A binder for this site on a Rhodobacterales protein-tyrosine-phosphatase had to grip a surface with few large side chains to hold. A short helix displayed leucine, valine and alanine beside a glutamate, then ran into a loop bearing glycine, glutamine and aspartate. The chemical problem was to cover the small nonpolar groups closely while accommodating the polar ones next door. All the structures and binding effects described here were computed, with none measured in an experiment.

The target sequence: MTVIHAVPVGGGILAIAPLPGSDGDYAGDLEHIHGWAPAMVLSLTTLAEMVAVGAQDLGAHLHDKGTRWVHLPLEDFGAPDADFEERWPAVRDSAVRALMGGGRVLVHCRGGCGRSGMVALRLMIEAGEAPDEALARLRGVRPCAVETDGQMDWAMAARRGAAVFLRHAH

The starting binder, a 77-residue helical miniprotein: GKPLRFTKQDKKDIEKAVAKGDEDAVERFIDLIARRAPPEDQEKRREEYRKAFKKIPSGEELAKIFVAILEILNKSQ

The predicted pose of the binder on its target:
């Protein structure tokens, strides 16, 4: 059963984890996620990675239990490209809205370290946390969070509180 | 399920056929990877793969995905 590495963010709980099925037990990992009851799951794995472990239907299985699924794939060890950046504001706003409503948000990649750590760090900063404090908190629960300089650069480029200001402007 | 065995040439053959839109090659690939599941689950797996791959806009992109799947599965042996 995979471990969900969680931190309080914005009144809710943000977590990172490995791809369900990476330990050879997709069904057990899926049941663990259902029991954790996230409002939203953000999948950063490629379709190929998901097929390889039997996770190709993760989105449908989450929808069956009323969990919102967002697929925003990145190559392993990758940093966001233009397509990711174009979609990011909408995904970020949805995730931060869920957190501020007291909900749980799960972000996963293959290992639960690099890609998911990068996205989690970015969400924490955009939700209002100071960058260095956010990184320390995240690495306190998942020491491997954020694996490459490109990932760190992207997460740290976040404007602190960007998602909070967008909400208040409406 | 059964371990997959494939060569560098197998990857090239799959990439070429799928990129051209060879639907029989796509079905053969689906059958190949579905055999990793227990026999009683294989047809459900084939349907899941068909749905997932149908969303891919081009044969060229699908071929890249199939090669990536094989590379991942080969490393896990």
């Amino acid at each position: 059963m995979t471990v969900i590495h969680a931190v309080p963010v914005g009144g809710g709980i943000l977590a990172i984890a490995p791809l369900p099925g990476s330990d050879g037990d997709y069904a057990g990992d899926l049941e663990h996620i259902h029991g954790w009851a996230p409002a939203m799951v953000l999948s950063l794995t490629t379709l190929a990675e998901m097929v390889a472990v039997g996770a190709q239907d993760l989105g449908a299985h989450l929808h069956d239990k009323g969990t919102r699924w967002v697929h925003l794939p990145l190559e392993d060890f990758g940093a966001p490209d233009a397509d990711f950046e174009e979609r990011w504001p909408a995904v970020r706003d949805s995730a931060v809205r869920a957190l501020m409503g007291g909900g749980r948000v799960l972000v996963h990649c293959r290992g639960g370290c690099g890609r998911s750590g990068m996205v989690a760090l970015r969400l924490m900063i955009e939700a209002g946390e100071a960058p260095d404090e956010a990184l320390a908190r995240l690495r306190g629960v998942r020491p491997c969070a954020v694996e490459t300089d490109g990932q760190m650069d992207w997460a740290m480029a976040a404007r602190r509180g960007a998602a909070v200001f967008l909400r208040h402007a409406h | 399920g059964k371990p997959l065995r494939f060569t560098k040439q197998d990857k090239k053959d799959i990439e070429k056929a799928v990129a051209k839109g060879d639907e029989d090659a796509v079905e053969r690939f689906i059958d190949l990877i579905a055999r990793r599941a227990p026999p009683e689950d294989q047809e459900k797996r084939r349907e899941e793969y068909r749905k997932a791959f149908k969303k891919i806009p081009s044969g060229e992109e699908l071929a890249k995905i199939f090669v990536a799947i094989l590379e991942i599965l080969n490393k896990s042996q």

At the outset, the binder's fourth helix laid Ile65, Ile69, Ile72 and Leu73 along the target helix, from Leu47 to Ala52. Its third helix contributed Glu48, Tyr49 and Phe53, with Ile56 in the following loop and Arg36 on the second helix. Each mutant was built on the best design so far, called the baseline, and compared with it.

The first mutant had valine in place of the binder's Ile72, and the predicted effect on binding was a large reduction. Isoleucine had rested against the target's Ala48, Glu49 and Ala52. Valine keeps the branched shape with one carbon fewer, yet the mutant could not be placed on the target with confidence. The contacts did not explain so large a response, and the baseline stayed.

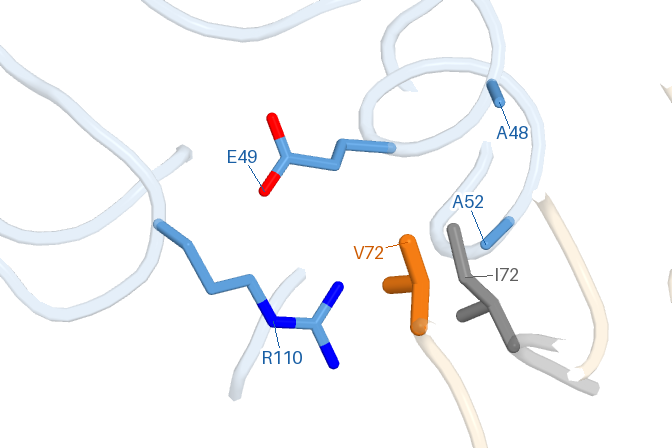
Valine in place of binder Ile72 near target Ala48, Glu49, Ala52 and Arg110, with the old side chain in gray, the new one in orange and target residues in blue. The close-ups each come from a single predicted structure, whose polar contacts are dashed; the description keeps to bonds found in a majority of the models.

Carrying glutamine in place of Arg36 and methionine in place of Glu48, the binder was expected to attach far less firmly. Arg36 had hydrogen-bonded to the backbone of the target's Val51 and Ala52. Glu48 had bonded to the target's Gln56, while lying close to the like charge of Asp57. Methionine would remove that repulsion but also the bond, and glutamine has less reach than arginine. No reliable complex emerged, and the loss could not be assigned to either mutation alone.

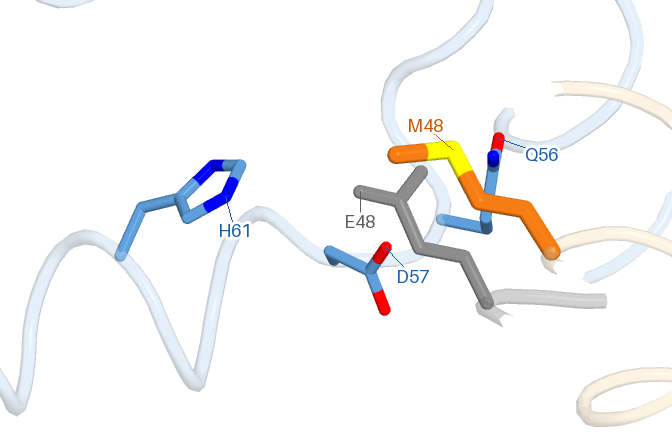
Methionine in place of binder Glu48, with target Gln56, Asp57 and His61.

With threonine in place of the binder's Ile69, the target was predicted to be bound better than by the baseline. Isoleucine had covered the target's Ala48 and Val51, whereas the smaller threonine met Val51 and Ala52. Elsewhere, the hydrogen bonds from the binder's Arg36 and Glu48 disappeared, and its Tyr49 gained one to the backbone of target Val51. Less bulk at position 69 may have let the helices settle into a different fit. This mutant became the baseline.

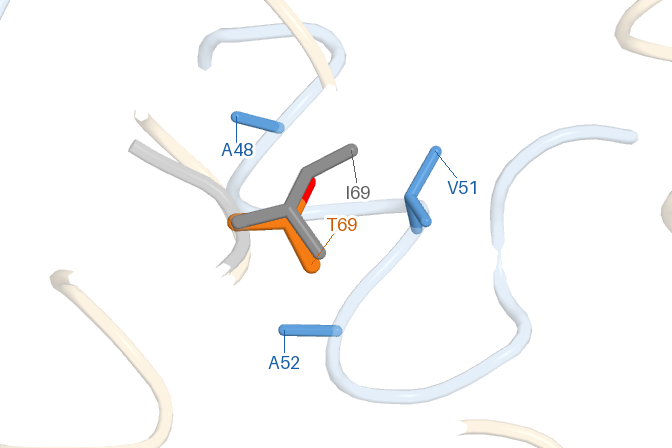
Threonine in place of binder Ile69, with target Ala48, Val51 and Ala52.

For valine in place of Ile56, in the binder's loop, the model indicated severely impaired binding. The isoleucine had only grazed the target's Leu47, but the mutant had no dependable bound arrangement. So faint a contact hardly accounted for this, and the residue may instead have helped support the binder's own fold. Ile56 stayed.

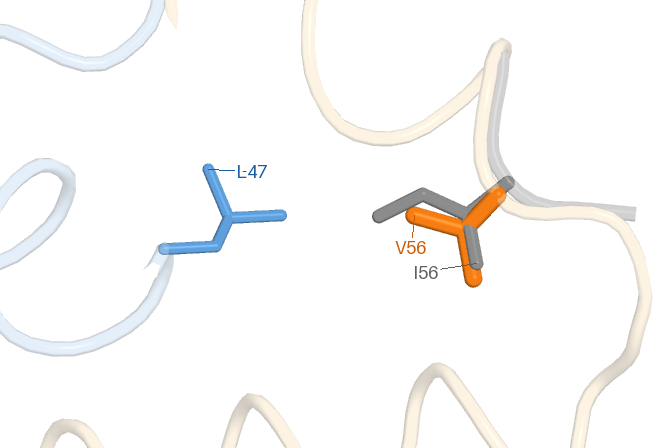
Valine in place of binder Ile56, overlaid on the earlier design's pose, with target Leu47.

Carrying valine in place of Ile72, now alongside Thr69, the binder was predicted to bind far worse than the baseline. In this background the isoleucine had touched the target's Ala48 and Glu49. Shortening it again left the placement uncertain, so there were no new contacts to interpret, and the mutation was set aside.

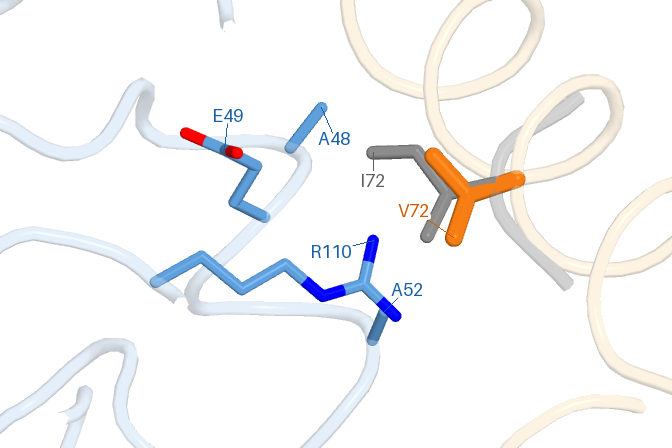
Valine in place of binder Ile72, overlaid on the earlier design's pose, with target Ala48, Glu49, Ala52 and Arg110.

The computed effect of isoleucine in place of Ala68, on the binder's fourth helix, was a steep drop in binding. The alanine had just brushed the target's Ala48. A light contact can look like room for a larger group, but this mutant yielded no trustworthy complex. The branched side chain may have crowded the interface or suited the helix less well than alanine, which was retained.

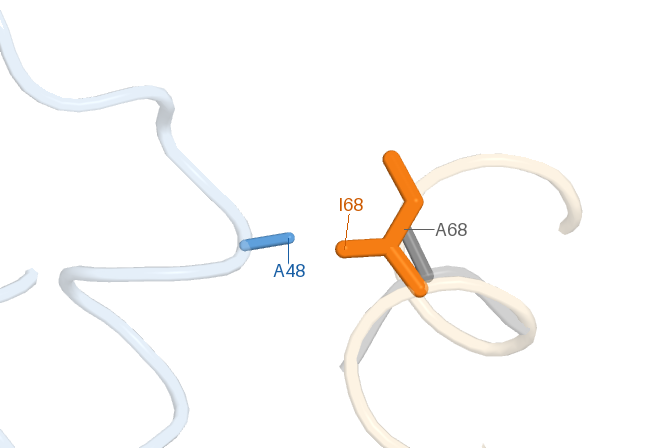
Isoleucine in place of binder Ala68, overlaid on the earlier design's pose, with target Ala48.

With glycine in place of Phe53 and aspartate in place of Leu73, the binder was expected to hold on much less firmly. Phe53 had leaned on the target's Val51, and Leu73 on its Ala52. Glycine removes the aromatic ring and tends to loosen a helix, while aspartate brings a charge to a methyl group that cannot pair with it. Either could explain why no convincing complex formed in the model, and neither was kept.

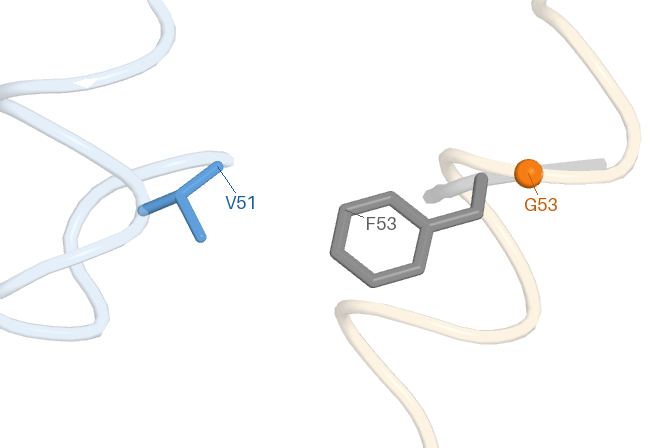
Glycine in place of binder Phe53, overlaid on the earlier design's pose, with target Val51.

Following the introduction of leucine in place of the binder's Ile65, the target was predicted to be bound more tightly. Isoleucine had reached only the target's Leu47, while leucine also met Ala48 and Val51. The two side chains have the same atoms, but leucine branches farther from the backbone, which probably spread its methyl groups better over this shallow nonpolar patch. Leu65 joined Thr69 in the baseline.

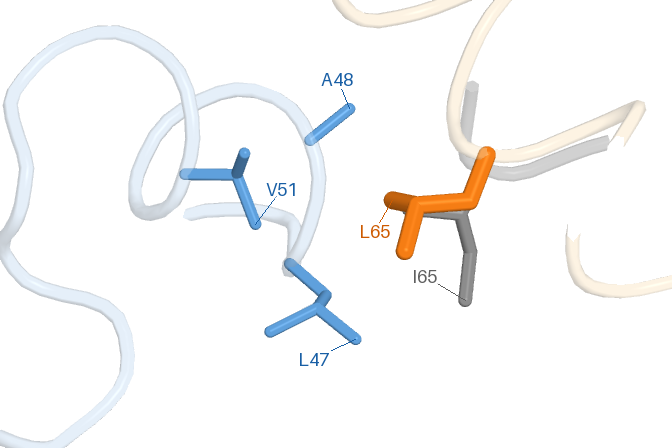
Leucine in place of binder Ile65, with target Leu47, Ala48 and Val51.

The model reported improved binding for alanine in place of Lys12 together with valine in place of Ile72. Position 12, on the binder's first helix, had no steady contact with the target before or after. Valine kept the isoleucine's contacts with target Ala48 and Glu49 and added Ala52. Since valine here had twice been unfavorable, its effect apparently depended on context. Leu65, Ala12 or both might have made the difference, and this mutant could not distinguish them. Both mutations entered the baseline.

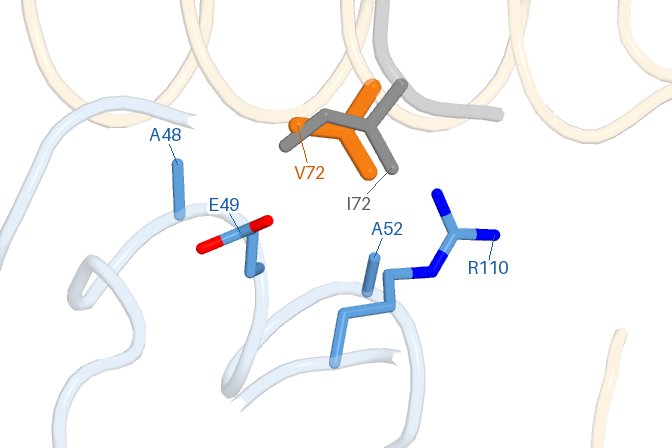
Valine in place of binder Ile72, with target Ala48, Glu49, Ala52 and Arg110.

Carrying leucine in place of its own Ala52, on the third helix, the binder was predicted to bind worse than the baseline. The alanine had lain at the fringe of the target's Gln56 and Asp57. Leucine pressed against Gln56, but the binder's Phe53 and Leu65 both lost touch with target Val51. The added bulk seemed to prop the binder away from the nonpolar patch, so alanine remained.

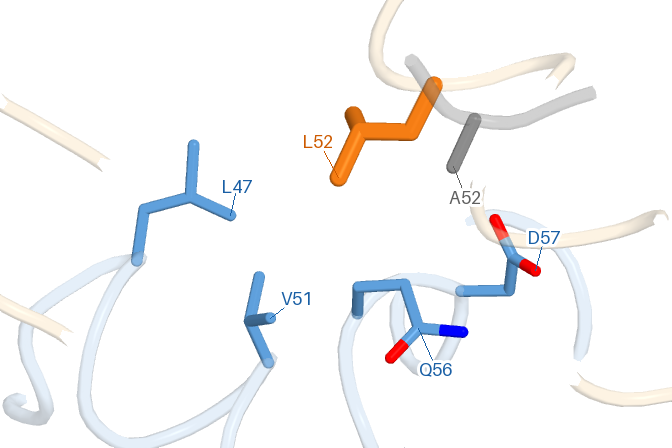
Leucine in place of binder Ala52, with target Leu47, Val51, Gln56 and Asp57.

The predicted effect of serine in place of Glu48 and leucine in place of Tyr49 was a reduction in binding. The glutamate had made only glancing contact with the target's Gln56 and Asp57, and serine hydrogen-bonded to both. Tyrosine, however, had covered target Val51, Gly54 and Gln56 and bonded to the Val51 backbone, whereas leucine met only Gln56. The binder's Ala52 also came against Gln56, and its Leu65 left Val51. The new polar bonds apparently did not repay the weakened hold on Val51, although the mutations were not tested separately. The baseline stood.

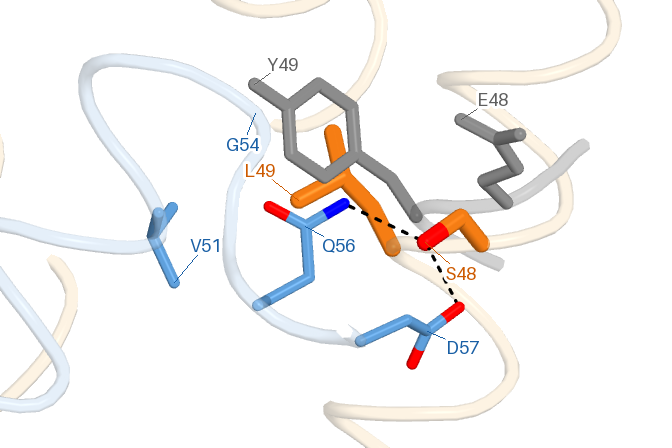
Leucine in place of binder Tyr49 and serine in place of binder Glu48, with target Val51, Gly54, Gln56 and Asp57.

Given glutamine in place of Arg45, on its third helix, the binder was expected to attach far more weakly. Arginine had lain against the target's Gly54, where the absence of a side chain lets a long neighbor approach the backbone. Glutamine is shorter and uncharged, and it left the binding geometry unresolved. Reach or charge may have mattered, and Arg45 was kept.

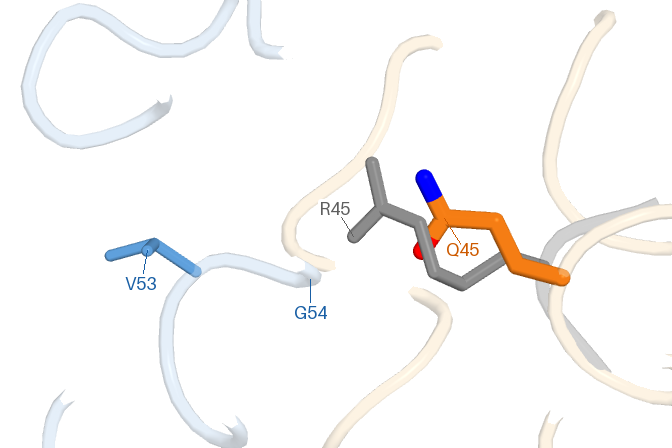
Glutamine in place of binder Arg45, overlaid on the earlier design's pose, with target Val53 and Gly54.

With aspartate in place of Glu27 and leucine in place of Ala52, both in the binder, the target was predicted to be bound far worse. Glu27, on the second helix, had made no lasting target contact, and Ala52 had skimmed the target's Gln56 and Asp57. The mutant found no reliable position. Leucine alone had already been unfavorable, and aspartate, a poorer helix former than glutamate, may have deepened the loss. Neither was adopted.

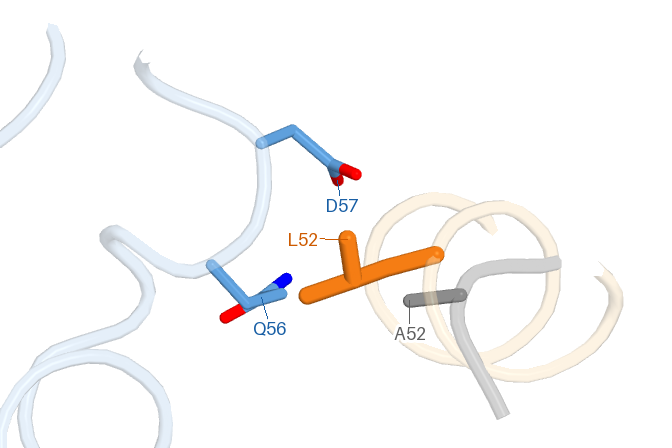
Leucine in place of binder Ala52, overlaid on the earlier design's pose, with target Gln56 and Asp57.

For histidine in place of Phe53 and alanine in place of Val72, the computation indicated greatly impaired binding. The binder's Phe53 had contacted target Val51, and its Val72 had spanned target Ala48, Glu49 and Ala52. A more polar ring and a smaller side chain would both thin the nonpolar cover, which may be why the complex became uncertain. Their separate effects were unknown, and both were discarded.

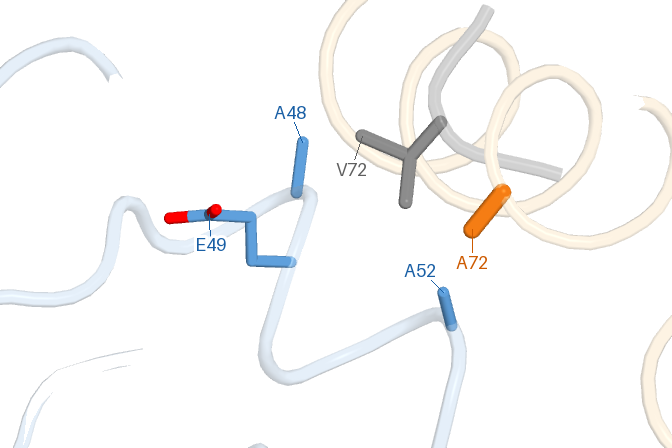
Alanine in place of binder Val72, overlaid on the earlier design's pose, with target Ala48, Glu49 and Ala52.

Carrying leucine in place of Arg45, the binder was predicted to bind far worse than the baseline. Nothing could be confidently modelled to replace the arginine's contact with target Gly54. A polar and a nonpolar substitute had now fared alike, suggesting a need for arginine's length or positive charge, though the contacts showed no salt bridge.

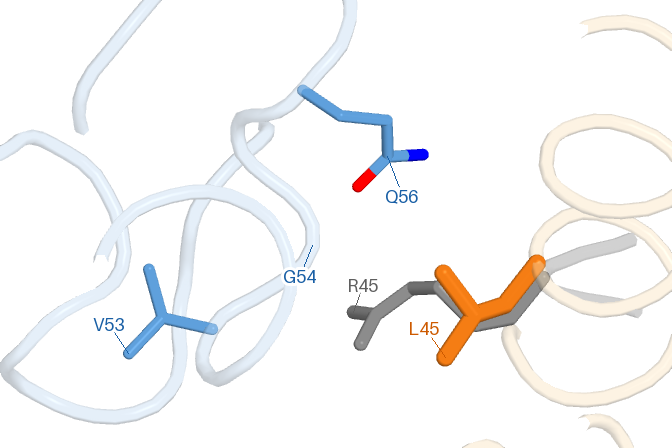
Leucine in place of binder Arg45, overlaid on the earlier design's pose, with target Val53, Gly54 and Gln56.

The best design overall therefore had alanine in place of Lys12, leucine in place of Ile65, threonine in place of Ile69 and valine in place of Ile72. It was predicted to bind far better than the starting design, through a confidently modelled interface.

Its sequence: GKPLRFTKQDKADIEKAVAKGDEDAVERFIDLIARRAPPEDQEKRREEYRKAFKKIPSGEELAKLFVATLEVLNKSQ

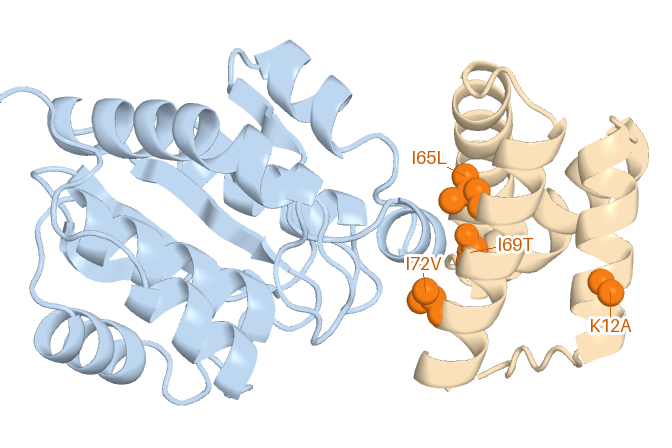
The whole final complex, with the target in pale blue, the binder in pale orange and the side chains that differ from the start as orange spheres.

The predictions favored a binder that closely covered the target's Val51 and the neighboring Leu47, Ala48 and Ala52. On the binder's fourth helix, that meant leucine at 65, a compact threonine at 69 and nonpolar side chains at 72 and 73, with valine at 72 favored only in the company of Leu65 and Ala12. On the third helix, they favored a long, positive arginine at 45 against target Gly54, a tyrosine at 49 able both to pack and to bond to the Val51 backbone, and phenylalanine at 53, although 49 and 53 were changed only in paired mutations. They disfavored extra bulk at the binder's Ala52 and Ala68, shortening its Ile56, thinning the nonpolar cover, and gaining contacts with the target's Gln56 and Asp57 at the expense of the hold on Val51.